Mutating a nanobody against a deazaflavin-dependent oxidoreductase

The site on this target, a nitroreductase family deazaflavin-dependent oxidoreductase from a Thermoleophilaceae bacterium, mixes greasy and aromatic side chains with exposed backbone and a few charges, much of it on loops. A binder has to cover the nonpolar patches without leaving buried polar groups unpaired. All structures and binding effects described here come from computational prediction, and none has been measured.

Target sequence: MEGPLPEVDPASFSSPFVQRMTKVAMSKPGTWFYMNVGARIDPFLMRVSRGRVDSGLGLMPVCVLTVKGAKSGIERRIQLVYFTDDGDPILMASSFGRPKHPAWYHNVKAASSVSLEAGGRSGRYRAVETEGAERERLYELAKQIYAGYGIYEQRASAVGRTVPVLRMK

Starting nanobody sequence: QVQLQESGGGLVQAGGSLRLSCAASGSTFSIAIMGWYRQAPGKEREFVAAIRSNGITIYADSVKGRFTISRDNAKNTVYLQMNSLKPEDTAVYYCAVLRIDESVTYYWGQGTQVTVSS

This is the structural model for those sequences.
Amino acid sequence: MEGPLPEVDPASFSSPFVQRMTKVAMSKPGTWFYMNVGARIDPFLMRVSRGRVDSGLGLMPVCVLTVKGAKSGIERRIQLVYFTDDGDPILMASSFGRPKHPAWYHNVKAASSVSLEAGGRSGRYRAVETEGAERERLYELAKQIYAGYGIYEQRASAVGRTVPVLRMK
Amino acid sequence: QVQLQESGGGLVQAGGSLRLSCAASGSTFSIAIMGWYRQAPGKEREFVAAIRSNGITIYADSVKGRFTISRDNAKNTVYLQMNSLKPEDTAVYYCAVLRIDESVTYYWGQGTQVTVSS
């Protein structure tokens, strides 16, 4: 259970190899994922889904972030797209391109460490915000996983916000 | 806030065809994946087919070659063309979408019954 998250290469998401791997994962007993009903994950499904219902793993690389709210102190579990670069999970705080960063970004900055889970594995990480050329390179990789990140980038730029890209160490 | 409306289910003889539709409304801009799952009585919900926003499609082995998924991005509608239907295709078919906003969120339709008689 403890260990590094599964490696995810963004470049492989537009290749036939990724399509073949996804098909295999979806066809195996016990690798099929139950998708949540509604717009959010309730606490019971979060408990049941610990490493078993990260339903984007075969179709979209998804992890579960666990972090305490900076004000409330309440532990929250949030499903996020991730990929890996040099073995480190990478997270994008896109917030649909809105002018404010998502709440989870602020909570992660306030915490000394957070938990990430994917593929039945979990670990503790600290967030390092990337800048300059590194941030730009990583964001371009994110677009290979989901082209919509390009639209979110344009929207954020139009309102003077740069989408944070976090390297999780 | 995505609402899903399925249609096109019904009763059909083995070897026949049906076309399912699922229209998404509400906050549809950030829908990354649209797809279909099915559940037969007494069985777990199983994956059928999905289509990514870039047009890449994925099928379960049991339907490959018989079912075709397609997507009309302008209408936010996903279709499932089901040909050469077999009695084992009998199930409730659920439309599903994956939306990426601050986080990954999943939405499910109410389901539409498909019954294939021998």
């Amino acid at each position: 259970m403890e260990g590094p998250l599964p490696e995810v290469d963004p470049a492989s998401f537009s290749s036939p190899f990724v399509q073949r791997m996804t098909k295999v994962a979806m066809s195996k007993p016990g690798t099929w994922f139950y998708m949540n009903v509604g717009a959010r994950i309730d606490p019971f499904l979060m408990r049941v889904s610990r490493g078993r219902v990260d339903s984007g793993l075969g179709l979209m690389p998804v992890c579960v972030l666990t972090v305490k709210g900076a004000k409330s102190g309440i532990e929250r579990r949030i499903q996020l797209v991730y990929f890996t670069d040099d073995g480190d999970p990478i997270l994008m705080a896109s917030s649909f391109g809105r002018p404010k960063h998502p709440a989870w970004y602020h909570n992660v900055k306030a915490a000394s460490s957070v938990s990430l889970e994917a593929g039945g594995r979990s670990g503790r990480y600290r967030a390092v915000e990337t800048e300059g050329a590194e941030r730009e390179r990583l964001y371009e990789l994110a677009k290979q996983i989901y082209a919509g990140y390009g639209i979110y980038e344009q929207r954020a730029s139009a309102v003077g916000r740069t989408v944070p890209v976090l390297r999780m160490k | 806030q995505v609402q899903l409306q399925e249609s096109g289910g019904g009763l059909v003889q083995a070897g026949g065809s049906l076309r399912l539709s699922c229209a998404a409304s509400g906050s549809t801009f950030s829908i990354a994946i649209m797809g279909w799952y099915r559940q037969a009585p007494g069985k777990e919900r199983e994956f059928v087919a999905a289509i990514r926003s870039n047009g890449i499609t994925i099928y379960a082995d049991s339907v490959k070659g018989r079912f075709t998924i397609s997507r009309d991005n302008a209408k936010n509608t996903v279709y499932l063309q089901m040909n050469s239907l077999k009695p084992e295709d009998t199930a409730v078919y659920y439309c599903a979408v994956l939306r990426i906003d601050e986080s990954v969120t999943y939405y499910w339709g109410q389901g539409t019954q498909v019954t294939v008689s021998s």

Numbering runs sequentially along each chain and follows no antibody scheme. Target residues are labelled as such, and all others belong to the nanobody, whose binding loops are CDR1, CDR2 and CDR3. Each trial mutates the best design so far, called the reference.

Trial 1 is S30A/I31Q in CDR1. S30 rests on target F96 and Y152 and makes a backbone hydrogen bond to target Y146, which I31 only grazes. Computed against the reference, the pair is negative for binding and is dropped. Q31 takes over the backbone bond and meets target G148 and I151, but A30 has no lasting contact, A32 leaves target Y146, and E102 loses its salt bridge to target R98. These losses may outweigh the gains.

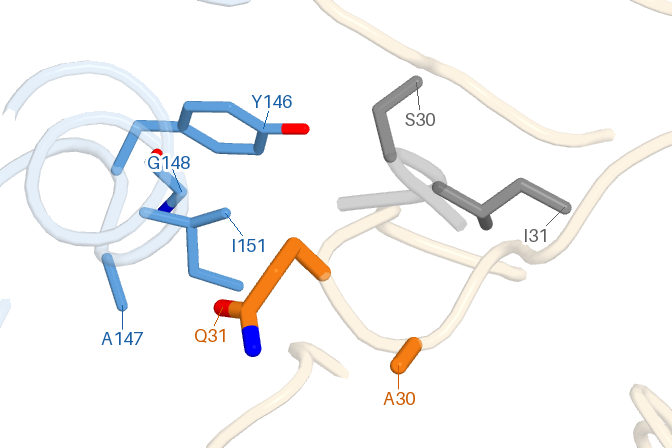
S30A/I31Q near target Y146, G148 and I151, with old side chains in gray overlaid on the new pose, new ones in orange and target residues in blue. Dashes in these pictures mark polar contacts in a single prediction; the text goes by what most predictions agree on, which may be fewer bonds.

Trial 2 is I100W/D101N in CDR3. I100 lies against target M60, V81, Y146 and Y149, while D101 touches target F96 and forms a salt bridge with target R98. All told, the variant is predicted to bind far more weakly, and it is discarded. No reliable pose emerges, so crowding by tryptophan and loss of the charge pair are only plausible causes.

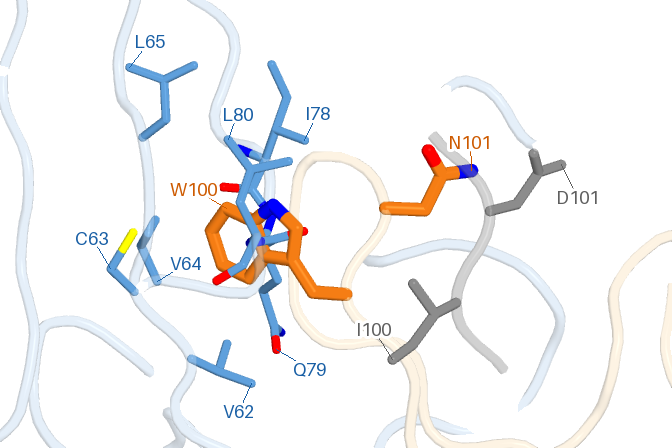
I100W/D101N overlaid on the earlier pose, with target V62, I78, Q79 and L80.

Trial 3 is S53M/I56H/S103V. In CDR2, S53 brushes target Y146 and I56 contacts target Q19, while S103 in CDR3 skims target I78, Q79 and L80. The set seems to diminish predicted affinity sharply and is not kept. The binder cannot be placed with confidence, leaving no contacts to explain why.

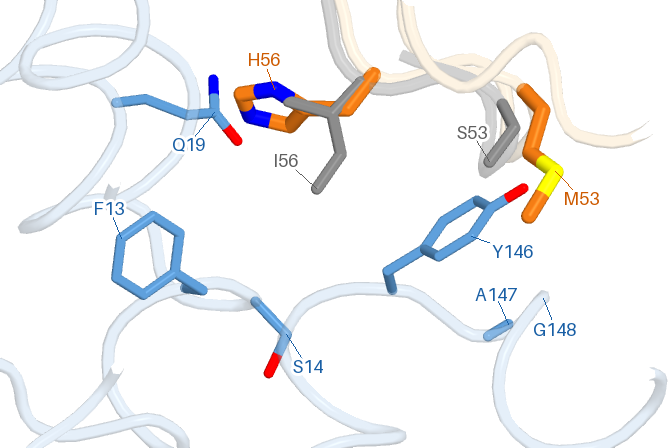
S53M and I56H overlaid on the earlier pose, with target F13, Q19 and Y146.

Trial 4 is F29S/S53D/S103N. F29 in CDR1 sits against target F96, I151, Y152 and R155, and the two serines lightly touch target Y146 and the strand around target I78. In the modelled complex, the variant binds more favorably and becomes the reference. S29 keeps only a trace of contact with target F96, while D53 settles on target Y146 and N103 on target I78. These firmer polar-residue contacts may repay the lost aromatic packing, though no single mutation can be credited.

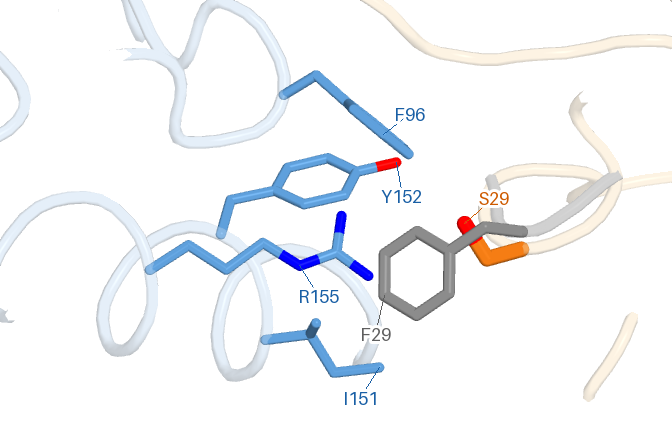
F29S with target F96, I151, Y152 and R155.

Trial 5 is S30L/I33W in CDR1. S30 now touches only target F96, and I33 lies on target L57 and L59. The computed effect on binding is negative, so the reference stands. L30 adds contact with target Y152 and a backbone bond to target Y146, and W33 meets the same leucines, but the binder shifts and D101 leaves target F96. The extra bulk may displace the binder more than it fills space.

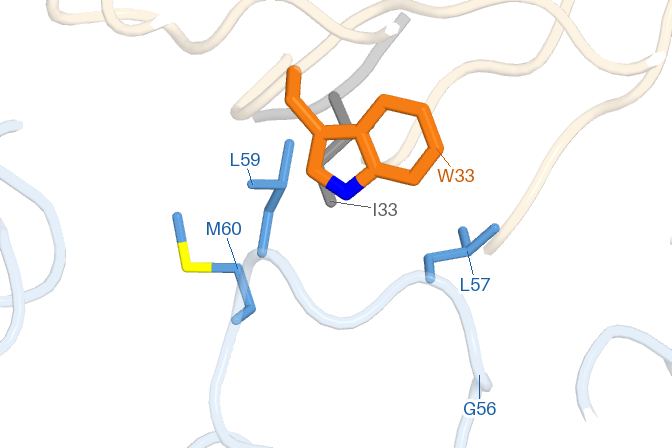
I33W with target G56, L57, L59 and M60.

Trial 6 is I33V/Y106E. I33 contacts target L57 and L59, and Y106 in CDR3 leans on target Q79. Overall, the variant is expected to bind much more weakly and is set aside. The pose moves, V33 only grazes target L59 and M60, and E106 finds no stable partner. Thinner packing at both positions is the likely cost, since glutamate cannot supply a ring's flat surface.

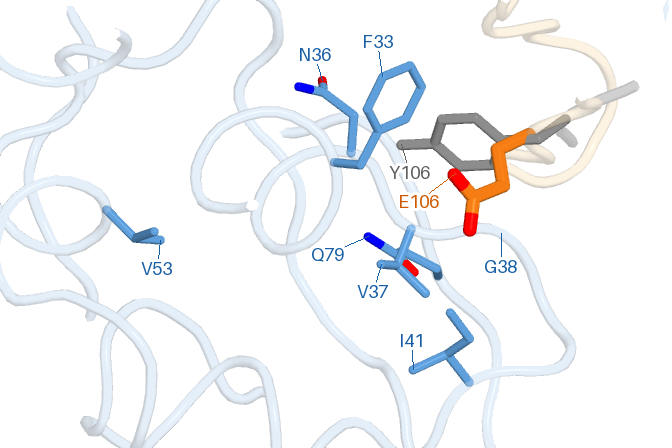
Y106E with target F33, N36, V53 and Q79.

Trial 7 is D101W/N103F. D101 touches target F96 and pairs with target R98, and N103 rests on target I78. The mutations appear to cut predicted affinity severely and are dropped. There is no trustworthy pose to inspect, but tryptophan cannot form the salt bridge, and two large rings may not fit this stretch of CDR3.

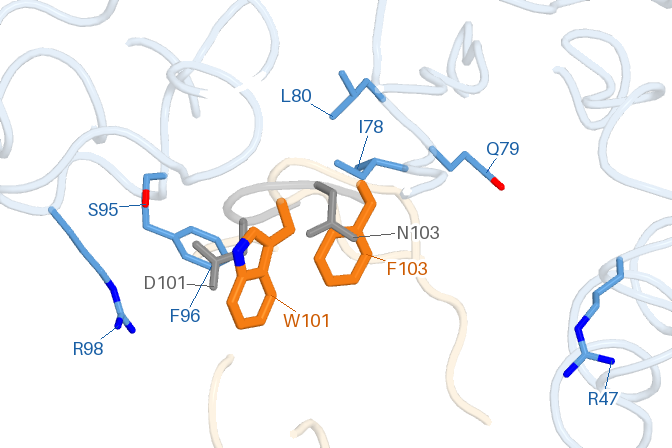
D101W/N103F with target I78, F96 and R98.

Trial 8 is I100L/D101E. I100 contacts target M60, V81 and Y146, with a backbone bond to target Y152, and D101 pairs with target R98. In complex with the target, the variant is predicted to bind less favorably than the reference, which stays. The backbone bond and salt bridge both survive, and L100 trades target M60 for target Y149. Such similar contacts do not explain the decline.

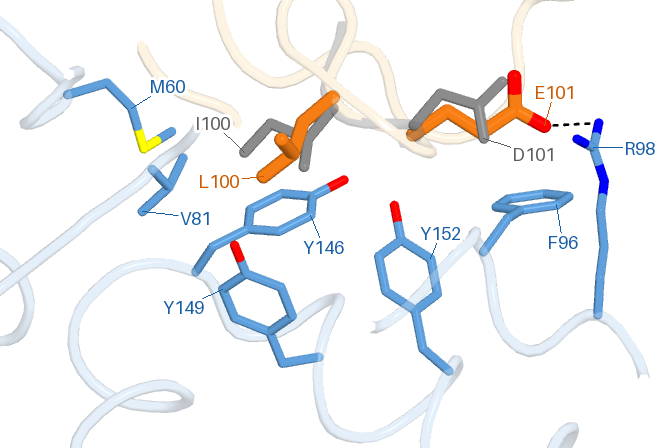
I100L/D101E with target M60, V81, R98, Y146 and Y149.

Trial 9 is I33A/I58N. I33 lies on target L57 and L59, and I58 in CDR2 also touches target L59. Computed against the reference, the pair is positive for binding and is carried forward. A33 hardly reaches target L57, while N58 stays on target L59. In the shifted pose, A50 meets target L57, L98 replaces I100 on target M60, and Y106 hydrogen-bonds to the backbone of target G56. Less bulk may let this target loop seat better against neighboring binder residues.

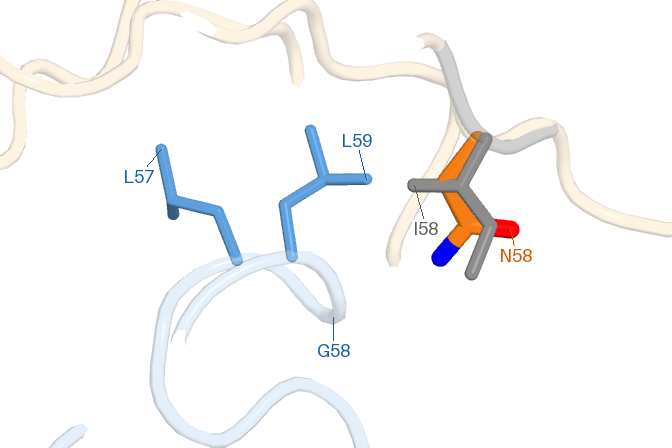
I58N with target L57, G58 and L59, the old binder overlaid on the new pose.

Trial 10 is I31R/N103L/Y106F. I31 grazes target Y146, N103 touches target I78, and Y106 covers target G56, L57 and Q79, hydrogen-bonding to the first and last. All told, predicted binding is far weaker, and the reference is unchanged. R31 and L103 keep the old contacts, but the pose moves and F106 lies on target M35 and L57 with neither hydrogen bond. This suggests a role for the tyrosine hydroxyl, although the trial does not isolate it.

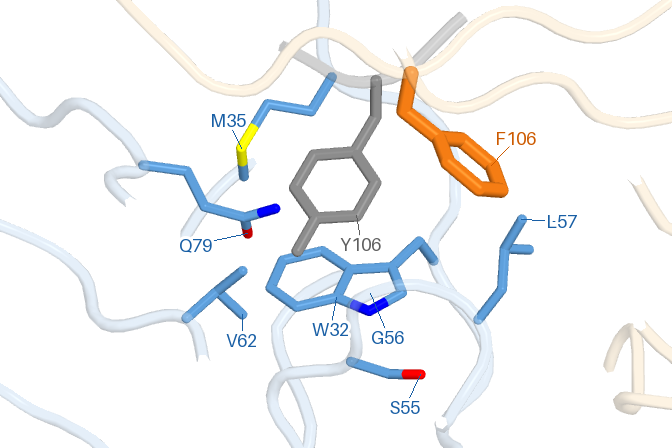
Y106F with target M35, G56, L57 and Q79.

Trial 11 is N54H/E102L. N54 in CDR2 brushes target F13, while E102 sits against target S95 and P102 and makes a backbone bond to target W104. The pair seems to lower modelled affinity greatly and is discarded. L102 preserves those contacts, but H54 has no steady partner, D53 leaves target Y146, and Y106 loses its bond to target Q79. Removing an acid near target R98 may add to these indirect losses.

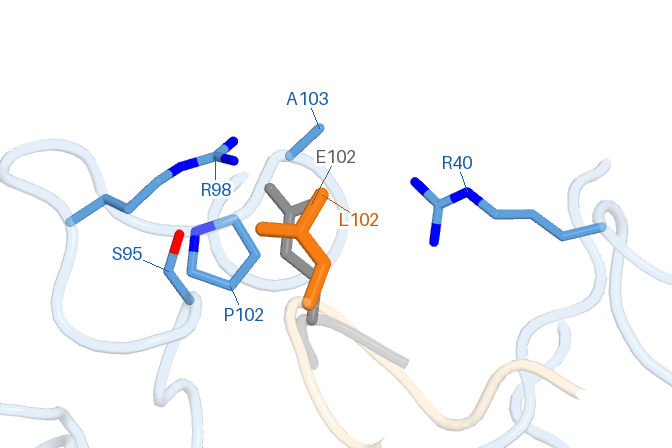
E102L with target S95, R98 and P102.

Trial 12 is I56P/I100L/Y106P. I56 now touches target F13, I100 contacts target V81, Y146 and Y149, and Y106 bonds to target G56 and Q79. In the modelled complex, the variant binds far less favorably and is not retained. L100 keeps its partners, but both prolines are largely out of contact, and the shifted CDR2 loses packing on target L57 and L59. Proline probably costs side-chain contact and may also distort the backbone.

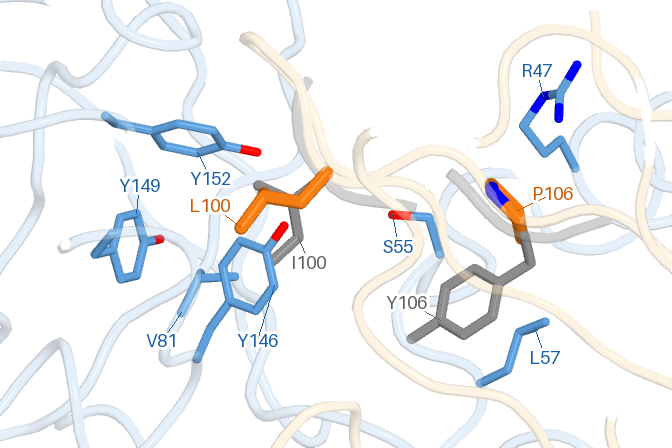
Y106P and I100L with target R47, L57, V81 and Y146, the old binder overlaid on the new pose.

Trial 13 is A32V/N54D. A32 in CDR1 rests on target Y146, and N54 lightly touches target F13. The computed effect is strongly positive for binding, and the variant becomes the reference. V32 spans target M60 and Y146, while D54 only skims target M21 and Y146. As the pose shifts, R52 lies against target Y146 and bonds to the backbone of target L59, and D53 hydrogen-bonds to target Y146. I100 gives up target V81, Y146 and Y152. The gain plausibly comes from CDR1 and CDR2 closing around target Y146, with each mutation's share unknown.

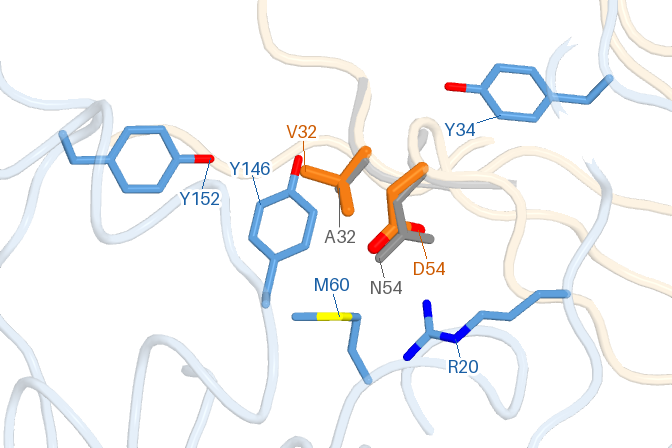
A32V/N54D with target M60, Y146 and Y152, the old binder overlaid on the new pose.

Trial 14 is N58Y/N103D. N58 now contacts target M46 and L59 and bonds to the backbone of target G58, while N103 touches target I78. Taken together, the mutations are predicted to weaken binding greatly and are dropped. No dependable pose results. Tyrosine may be too large to replace the amide, and aspartate may put an unpaired charge against a nonpolar side chain.

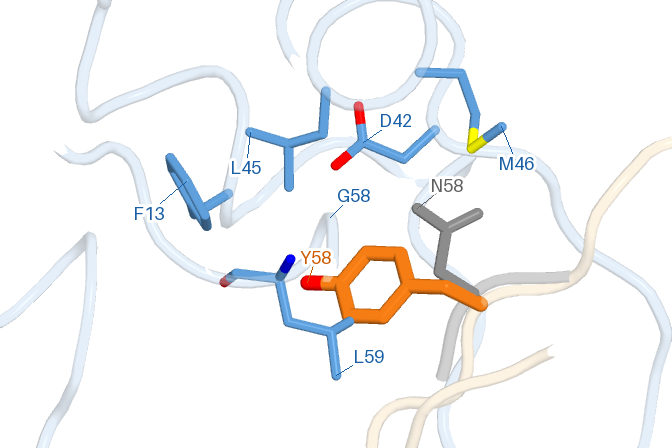
N58Y overlaid on the earlier pose, with target M46, G58 and L59.

Trial 15 is T57L/E102N. T57 in CDR2 grazes target L59, and E102 lies on target P102 with a backbone bond to target W104. The pair seems to diminish predicted affinity, so the reference holds. L57 remains peripheral, and N102 adds hydrogen bonds to target S95 and R98, but the pose shifts and N58 loses target G58 and L59. That loss, or the missing negative charge, may outweigh the new bonds.

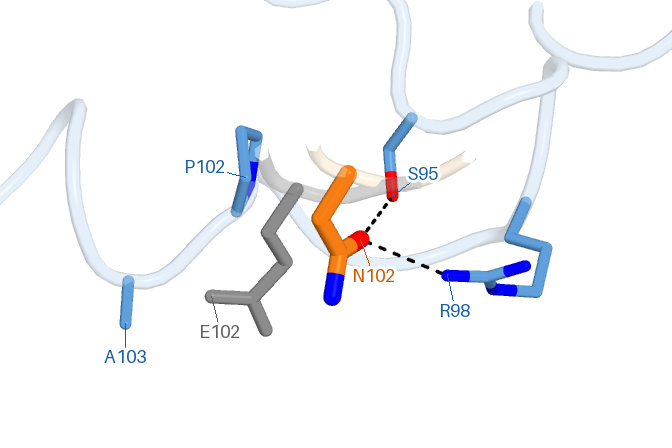
E102N with target S95, R98, P102 and A103.

The best design is the trial 13 variant, which carries F29S/A32V/I33A/S53D/N54D/I58N/S103N. It is predicted to bind far better than the start, and its interface is modelled with confidence.

Final sequence: QVQLQESGGGLVQAGGSLRLSCAASGSTSSIVAMGWYRQAPGKEREFVAAIRDDGITNYADSVKGRFTISRDNAKNTVYLQMNSLKPEDTAVYYCAVLRIDENVTYYWGQGTQVTVSS

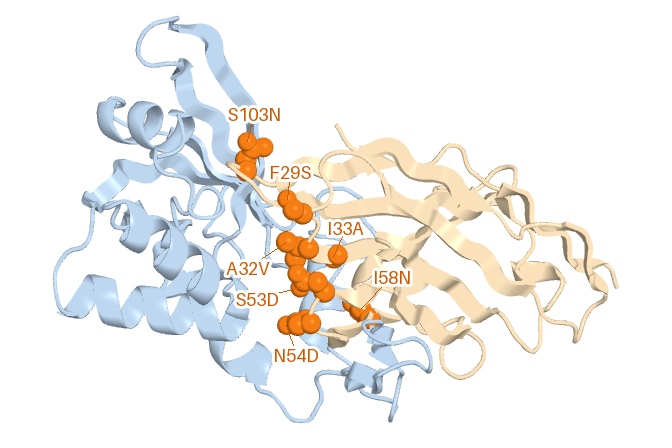
The whole final complex, with the target in pale blue, the binder in pale orange and side chains that differ from the start as orange spheres.

The predictions favor a binder that surrounds target Y146 and M60 with a compact hydrophobe at position 32, arginine at 52 and a hydrogen-bonding aspartate at 53. Along target G56 to L59, they favor a small residue at 33, an amide at 58, leucine at 98 and tyrosine at 106, which offers both packing and hydrogen bonds. In CDR3 they also favor aspartate at 101 opposite target R98, glutamate at 102, neutral asparagine at 103, and V104 paired backbone to backbone with target Q79. An aromatic residue at 29 appears dispensable.

Because every trial combines mutations, these preferences remain inferences. The predictions disfavor variants that place large rings at 33, 58, 100, 101 or 103, remove the acids at 101 or 102, or replace S30 or Y106. Modest side chains that leave room for hydrogen bonds to the target's backbone seem to suit this site better than added bulk.